A phenylalanine on a β-strand, with valines and a methionine nearby, marks the site that this nanobody (VHH) addresses on ferrous iron transport protein A from Cyanophyceae.

Target sequence: MKITTSIDELSLGSVGIVAGYSLIYGGYIGKLISKGLIPGTFFVLLNSDLVRGTVQIMLKEKIIILSKPEVNALCIDAATEDNQ

Starting nanobody: QVQLQESGGGLVQAGGSLRLSCAASGRTDNILARGWYRQAPGKEREFVATINRAGITAYADSVKGRFTISRDNAKNTVYLQMNSLKPEDTAVYYCAAIRLFYDSDTGTPLGAKRYWGQGTQVTVSS

Predicted structure:
């Protein structure tokens, strides 16, 4: 069910799980960790700014904004199933 | 399994208000977030508002300042107070709950499921 992908490929309101990080953008891994985005962390995609390449996500305890390089550094599992 | 029951929809004139309710039952442990989405005829379902486990809220730009999401944990119910309604708010409103799944032995995150209510019609006449 889990498929590792980029956060910018999720639809708004979808849930993802942090799977890991892109080594190409390895300089941003520390920033992601400091924001609480470690493997296994769930989040909800709230908004995407396609012009700036930024996203806003909701964690259990906070809302954070990721810059374009942080978005590119983040690998996620798009593991949400819609149970309708 | 999470069961969601919406109520409070109806017909209202532009500028008016409605309050939607969504009661949850069943497996309501490990809910990350509750929220509201809407779907107008011929359009895709779009995000409206959410409230997470900590009580932090977020809204779509089109409803900010007009809609307020809130909750009553004792009743396991979330609400959407819709003020200053416009004809473009006309849609079927769906509540949603996002439940997290963990391995019972290890606590390892397994995934998430998003549950939907049946929908309630909101019609805003000019």
């Amino acid at each position: 069910m889990k498929i590792t992908t980029s956060i910018d490929e999720l639809s708004l309101g979808s849930v993802g799980i942090v799977a890991g990080y892109s080594l190409i953008y390895g300089g941003y891994i520390g920033k992601l960790i400091s924001k609480g985005l470690i493997p296994g962390t769930f989040f909800v995609l709230l908004n995407s700014d396609l012009v700036r390449g930024t996203v806003q996500i909701m964690l259990k305890e906070k809302i954070i904004i990721l810059s374009k390089p942080e978005v590119n550094a983040l690998c996620i599992d798009a593991a949400t199933e819609d149970n309708q | 399994q999470v069961q969601l029951q919406e109520s409070g929809g109806g017909l209202v004139q532009a500028g008016g208000s409605l309050r939607l309710s969504c009661a949850a039952s069943g497996r309501t442990d490990n809910i990350l977030a509750r929220g509201w989405y809407r779907q107008a005829p011929g359009k895709e379902r779009e995000f409206v508002a959410t409230i997470n486990r900590a009580g932090i809220t977020a809204y779509a730009d089109s409803v900010k300042g007009r809609f307020t999401i809130s909750r009553d944990n004792a009743k396991n119910t979330v609400y959407l107070q819709m003020n200053s309604l416009k004809p473009e708010d006309t849609a079927v409103y769906y509540c949603a709950a996002i439940r997290l799944f963990y391995d019972s032995d290890t606590g390892t995150p397994l995934g998430a499921k998003r549950y939907w209510g049946q929908g309630t019609q909101v019609t805003v006449s000019s």

All structures here, and all verdicts on binding, come from prediction rather than experiment. Residues are numbered sequentially along each chain, not by an antibody scheme.

The phenylalanine, target Phe42, meets Leu100, Tyr102, Pro109 and Ala112 of the binder's CDR3, a loop that also pairs backbone to backbone with target Glu81 and Asn83. CDR2 lies along the target from Met58 to Ile63, and CDR1 sets Leu32 against target Val44 and Lys60. Each round alters the template, meaning the best design so far, and is judged against it.

## Round 1: A58V+P109M

With A58V+P109M, computed binding goes down sharply. In the template, CDR2 Ala58 rests on target Leu46, and CDR3 Pro109 on target Gly40 and Phe42. The variant cannot be placed reliably on the target. Larger side chains may crowd either spot, but the two effects cannot be separated here.

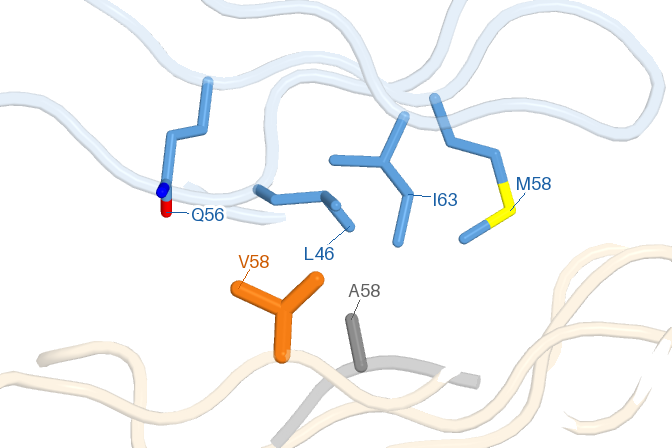
A58V near target Leu46, Met58 and Ile63, with the old side chain gray, the new one orange and the target's residues blue. In every panel, a dashed line is a polar contact in that particular model; some don't hold up in repeat predictions, and the text doesn't count them.

## Round 2: A112R

Predicted affinity is lower with A112R. The CDR3 alanine sits against target Val15 and Phe42 while its backbone hydrogen-bonds to that of target Glu81. No dependable model of the new complex emerges, but a long, charged arginine is probably a poor occupant of this nonpolar spot.

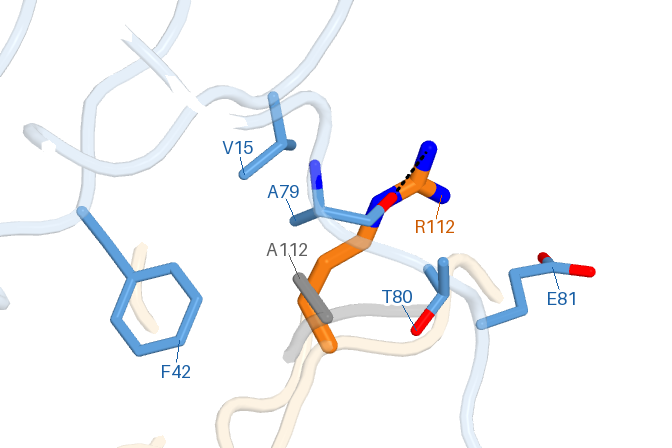
A112R beside target Val15, Phe42 and Glu81.

## Round 3: A33P+N52Q

The modelled interface deteriorates under A33P+N52Q. CDR1 Ala33 only grazes target Val44 and Met58, whereas CDR2 Asn52 lies on Met58 and hydrogen-bonds to the target backbone at Leu59 and Lys60. The variant's placement is uncertain. Glutamine may carry its amide too far, proline may distort CDR1, or both.

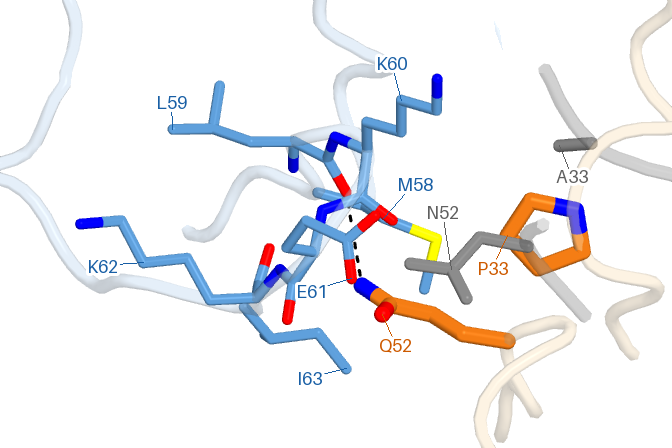
A33P+N52Q with the target segment from Met58 to Ile63.

## Round 4: P109L

On its own, P109L sends computed binding down. The leucine variant has no trustworthy pose, so its contacts are unknown. Since leucine is also nonpolar, proline's value plausibly lies in its compact ring, which fits against target Gly40 and Phe42 and restrains CDR3.

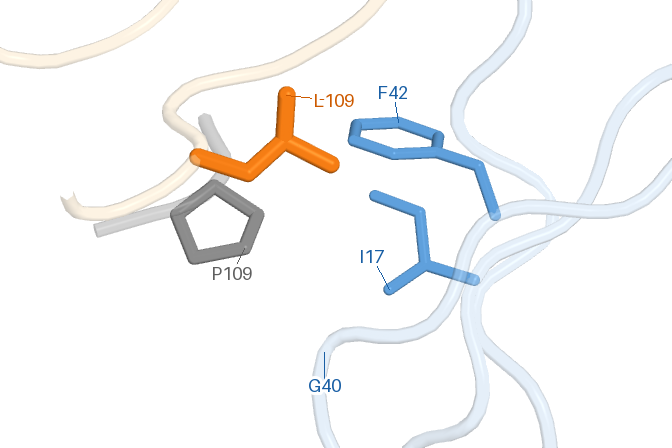
P109L, laid onto the template's pose, near target Ile17, Gly40 and Phe42.

## Round 5: I98G+P109N

For I98G+P109N, predicted affinity is much lower. Glycine removes the CDR3 side chain that covers target Val15, and asparagine puts a polar group where proline meets target Phe42. Both could also loosen the loop, although the complex is too uncertain to show this. The starting design remains the template.

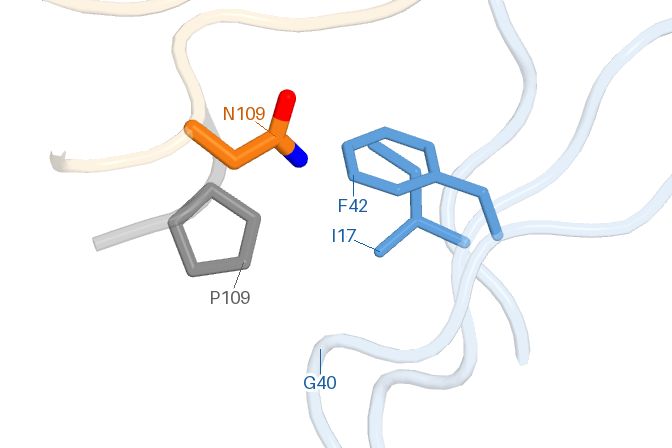
P109N with target Ile17, Gly40 and Phe42.

## Round 6: T57A

The modelled interface improves with T57A, which is carried forward. This CDR2 position is peripheral: threonine just brushes target Ile63, and alanine brushes Ile63 and Met58. Elsewhere, binder Arg53 settles against target Lys60 and binder Pro109 reaches target Ile17, while binder Tyr102 loses its hydrogen bond to Lys60. The local contacts do not explain the gain, which may reflect a small adjustment of the loops.

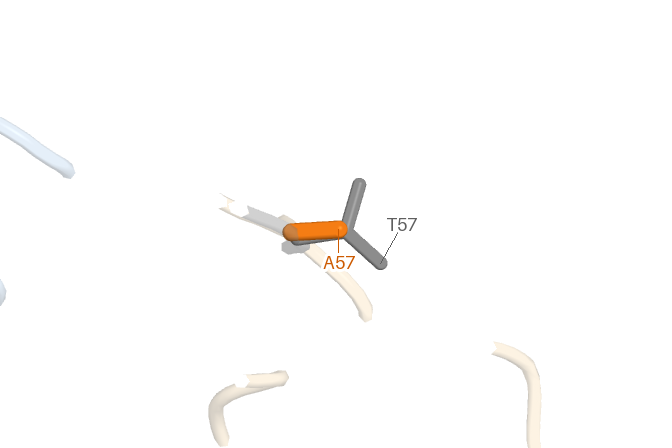
T57A, with no target residue close enough to be drawn.

## Round 7: R53S+K113T

Computed binding goes up markedly with R53S+K113T, and both substitutions enter the template. CDR2 Arg53 forms a salt bridge with target Glu61 but also brings its positive charge close to target Lys60. Serine gives up the bridge, keeps the packing and backbone-to-backbone bond with Lys60, and adds a hydrogen bond to that residue's backbone. In CDR3, Lys113 hardly reaches target Glu81, whereas threonine lies against target Asn83. Charge relief, the added bond and the new packing may all contribute, as neither substitution is tested alone.

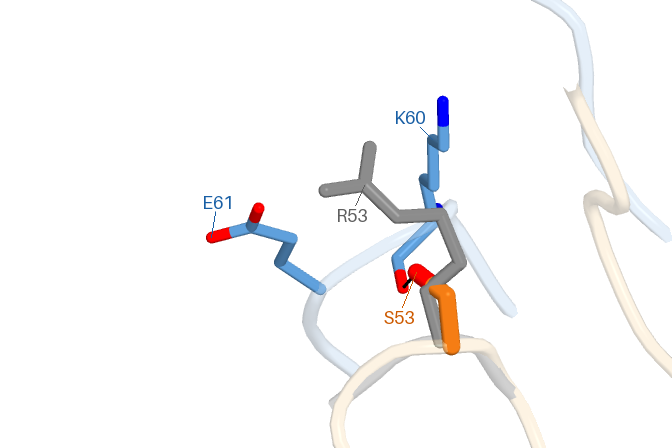
R53S beside target Lys60 and Glu61.

## Round 8: N52E+I56V

N52E+I56V makes the modelled interface deteriorate severely. Glutamate at binder position 52 still touches target Met58, but bonds to the target backbone at Glu61 instead of Leu59 and Lys60. Binder Ser53 also loses its hydrogen bonds to Lys60. Valine preserves the CDR2 contact with target Ile63, so suspicion falls on the glutamate, which is longer than asparagine and lacks its donor group, though the pair does not prove this.

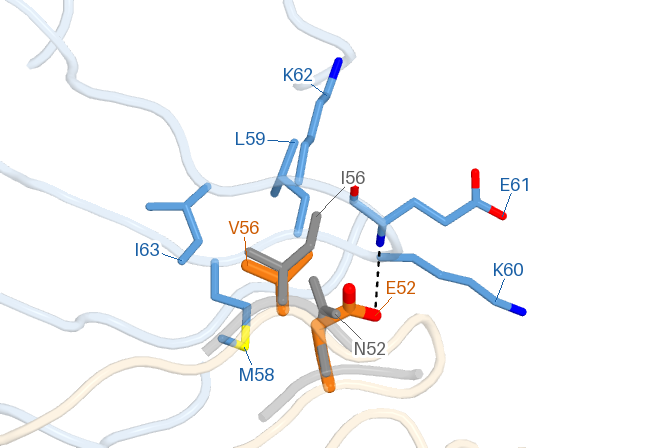
N52E+I56V along target residues Met58 to Ile63.

## Round 9: L32V

Predicted affinity is far lower after L32V. In the template, this CDR1 leucine spans target Phe42, Phe43, Val44 and Lys60, of which valine reaches only Phe42. The nanobody shifts, and although its Thr113 picks up target Asp82, its Asn52 no longer lies against Lys60 and its Ser53 loses the hydrogen bonds there. Valine appears too short to hold the original arrangement.

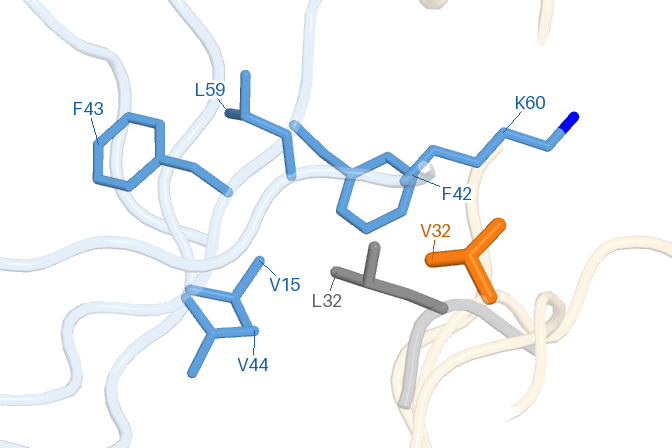
L32V with target Phe42, Phe43, Val44 and Lys60.

## Round 10: L32F

With L32F, computed binding goes down steeply. Phenylalanine touches the same target residues as leucine, and binder Ile56 gains contact with target Glu61. Yet target Lys60 again loses its packing with binder Asn52 and its hydrogen bonds with binder Ser53. A smaller and a larger side chain thus exact a similar price, suggesting that the fit at position 32 governs how CDR2 sits.

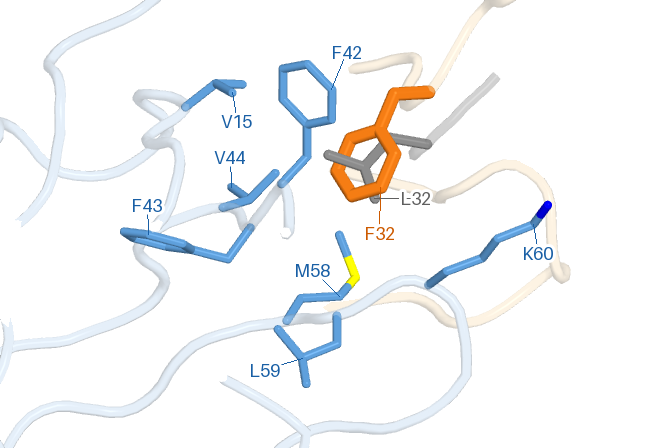
L32F among target Phe42, Phe43, Val44 and Lys60.

## Round 11: I56Q+Y102H

I56Q+Y102H leaves predicted affinity essentially unchanged, and the template is kept. In CDR2, glutamine retains the contact with target Ile63, adds target Lys62 and hydrogen-bonds to the backbone of both. In CDR3, histidine makes no lasting contact where tyrosine leans on target Phe42. Binder Leu32 gains target Leu59, but binder Asn52 loses its bond to target Lys60, and binder Ala112 parts from target Val15. Gains and losses may cancel, or both positions may simply be tolerant.

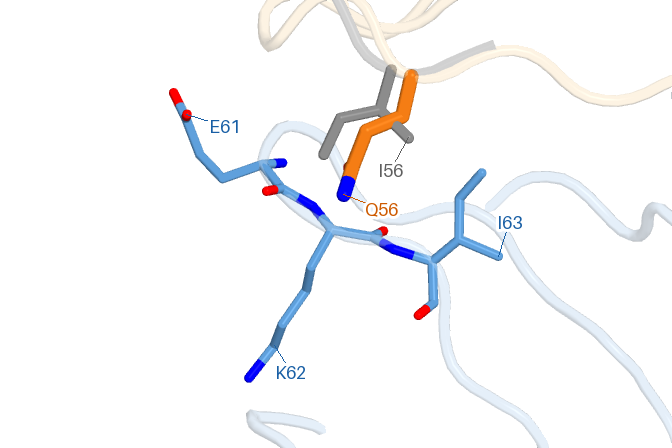
I56Q next to target Glu61, Lys62 and Ile63.

## Round 12: T50I

Predicted affinity is higher with T50I, and this variant becomes the template. Threonine at this CDR2 position touches target Met58, while isoleucine covers both Met58 and Val44. Binder Leu32 also gains contact with target Leu59. Exchanging a hydroxyl for a larger hydrocarbon group keeps the β-branched shape and probably suits this nonpolar surface better.

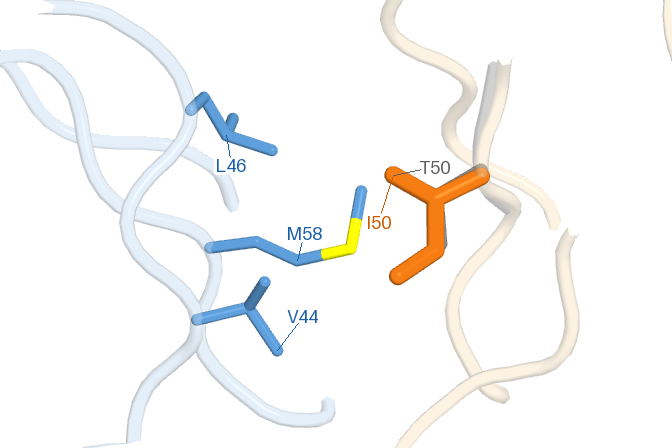
T50I facing target Val44, Leu46 and Met58.

## Round 13: I50N+T113S

Under I50N+T113S, the modelled interface deteriorates. Asparagine in CDR2 keeps target Met58 but loses Val44, and serine in CDR3 gives up target Asn83 for a glancing approach to Glu81. A new contact between binder Leu32 and target Phe42 does not compensate. The result agrees with a nonpolar preference at position 50, although T113S may share the blame.

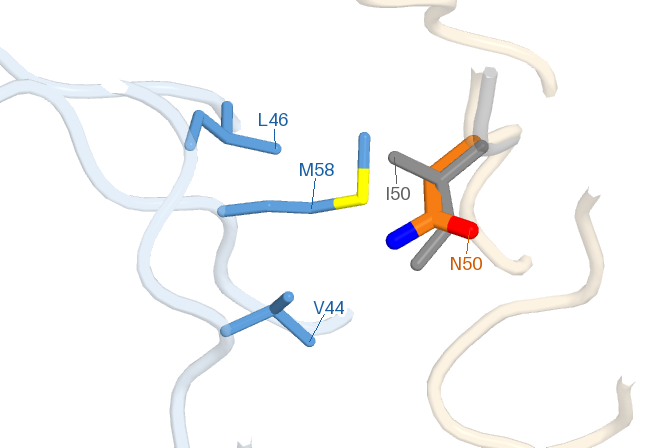
I50N facing target Val44, Leu46 and Met58.

## Round 14: A58G

Computed binding holds about level with A58G, which is not adopted. Without alanine's methyl group, this CDR2 position only skims target Leu46, Met58 and Ile63, and binder Leu32 loses touch with target Leu59. Neither lost contact seems to contribute much.

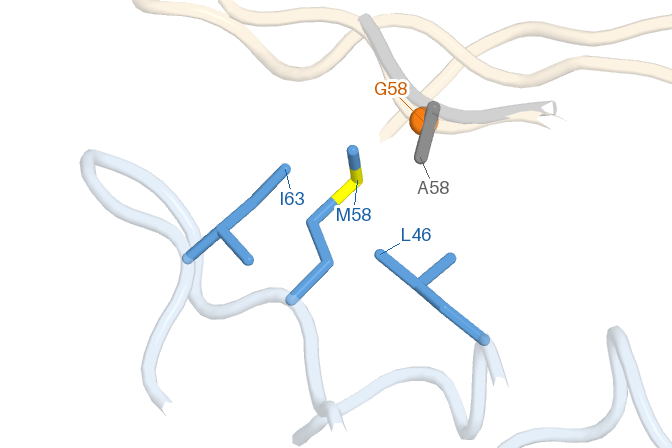
A58G near target Leu46, Met58 and Ile63.

## Round 15: S53W

S53W makes little difference to predicted affinity, so serine stays. Tryptophan lacks serine's extra hydrogen bond to target Lys60, but keeps the backbone-to-backbone bond and lies against both Lys60 and Glu61. This CDR2 position evidently accepts uncharged side chains of very different sizes. That fits, without proving, the idea that the original arginine's charge is a liability.

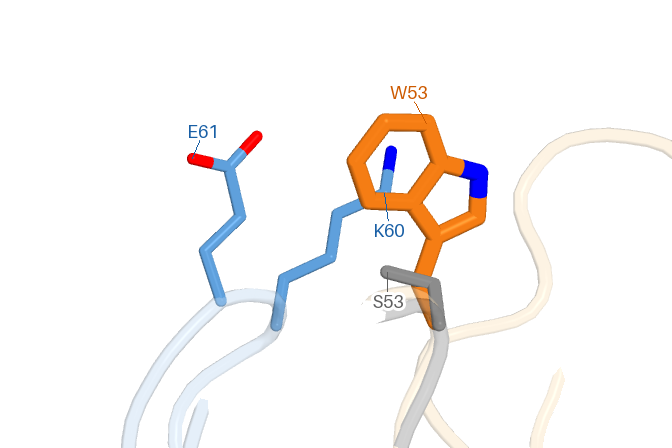
S53W beside target Lys60 and Glu61.

## Round 16: L32F

When L32F is made in the template carrying Ile50, computed binding goes down. The ring keeps leucine's contacts with target Val44, Leu59 and Lys60 and adds Phe42 and Phe43, while binder Asp61 gains a hydrogen bond to target Asn47. However, target Lys60 loses its packing with binder Asn52 and its backbone pairing with binder Ser53, and binder Pro109 leaves target Ile17. The wider contact of the ring apparently fails to repay the disturbance around it.

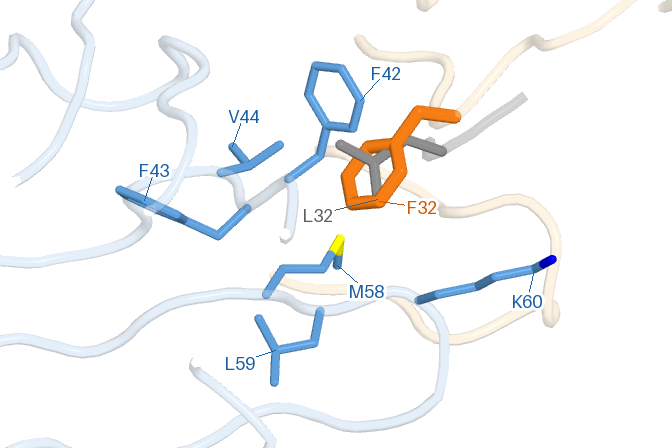
L32F with target Phe42, Phe43, Val44, Leu59 and Lys60.

## Round 17: N52Y

The modelled interface deteriorates greatly with N52Y. The CDR2 asparagine nestles against target Met58 and Lys60 and hydrogen-bonds to the backbone of target Leu59. The tyrosine variant finds no convincing placement, probably because its ring is too large. Like glutamine and glutamate, it extends beyond the reach of asparagine's short amide.

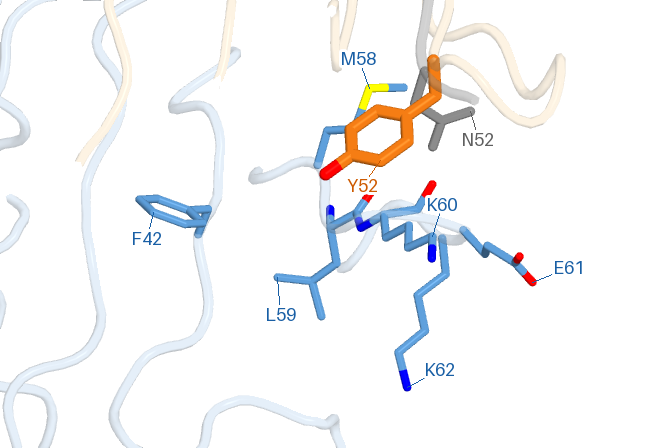
N52Y near target Met58, Leu59 and Lys60.

## What the target asks of a binder

The best design in the series carries T50I+R53S+T57A+K113T. Its interface is modelled with confidence, and its predicted affinity is far higher than that of the starting nanobody.

Final sequence: QVQLQESGGGLVQAGGSLRLSCAASGRTDNILARGWYRQAPGKEREFVAIINSAGIAAYADSVKGRFTISRDNAKNTVYLQMNSLKPEDTAVYYCAAIRLFYDSDTGTPLGATRYWGQGTQVTVSS

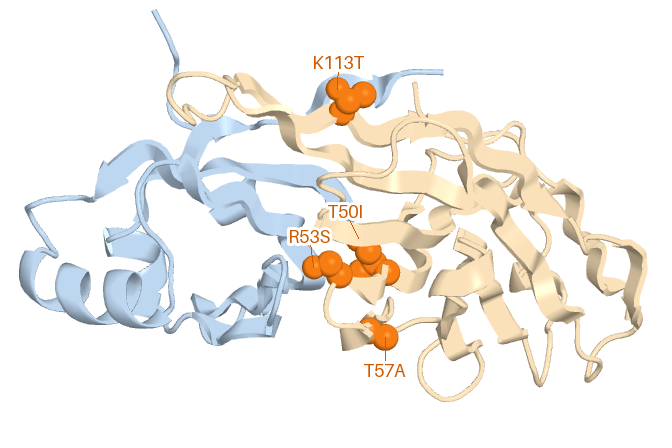
The whole final complex, with the target pale blue, the binder pale orange and the side chains that differ from the start as orange spheres.

The predictions favor closely fitted nonpolar side chains over target Val15, Phe42, Val44 and Met58. On the binder, that means leucine at 32 rather than valine or phenylalanine, isoleucine at 50 rather than a polar residue, proline at 109, and alanine rather than arginine at 112. Binder Ile98 also covers this surface, though its contribution is not isolated.

They also favor hydrogen bonds to the target's backbone. Around target Leu59 and Lys60, these come from a short asparagine at binder position 52 and from residue 53, where an uncharged side chain seems preferable. Every variant seen to lose the backbone pairing between residue 53 and Lys60 has lower predicted affinity. Binder Ala112, Arg114 and Trp116 pair with the target strand from Glu81 to Asn83, with a salt bridge from Arg114 to target Asp82, although positions 114 and 116 are never varied.

At the binder's edges, the models prefer alanine to threonine at 57, accept threonine at 113, and tolerate glycine at 58 and the paired substitutions at 56 and 102. They argue against longer side chains at 52, replacement of Pro109, polar or charged groups on the nonpolar patch, and added bulk that unseats CDR2 from target Lys60.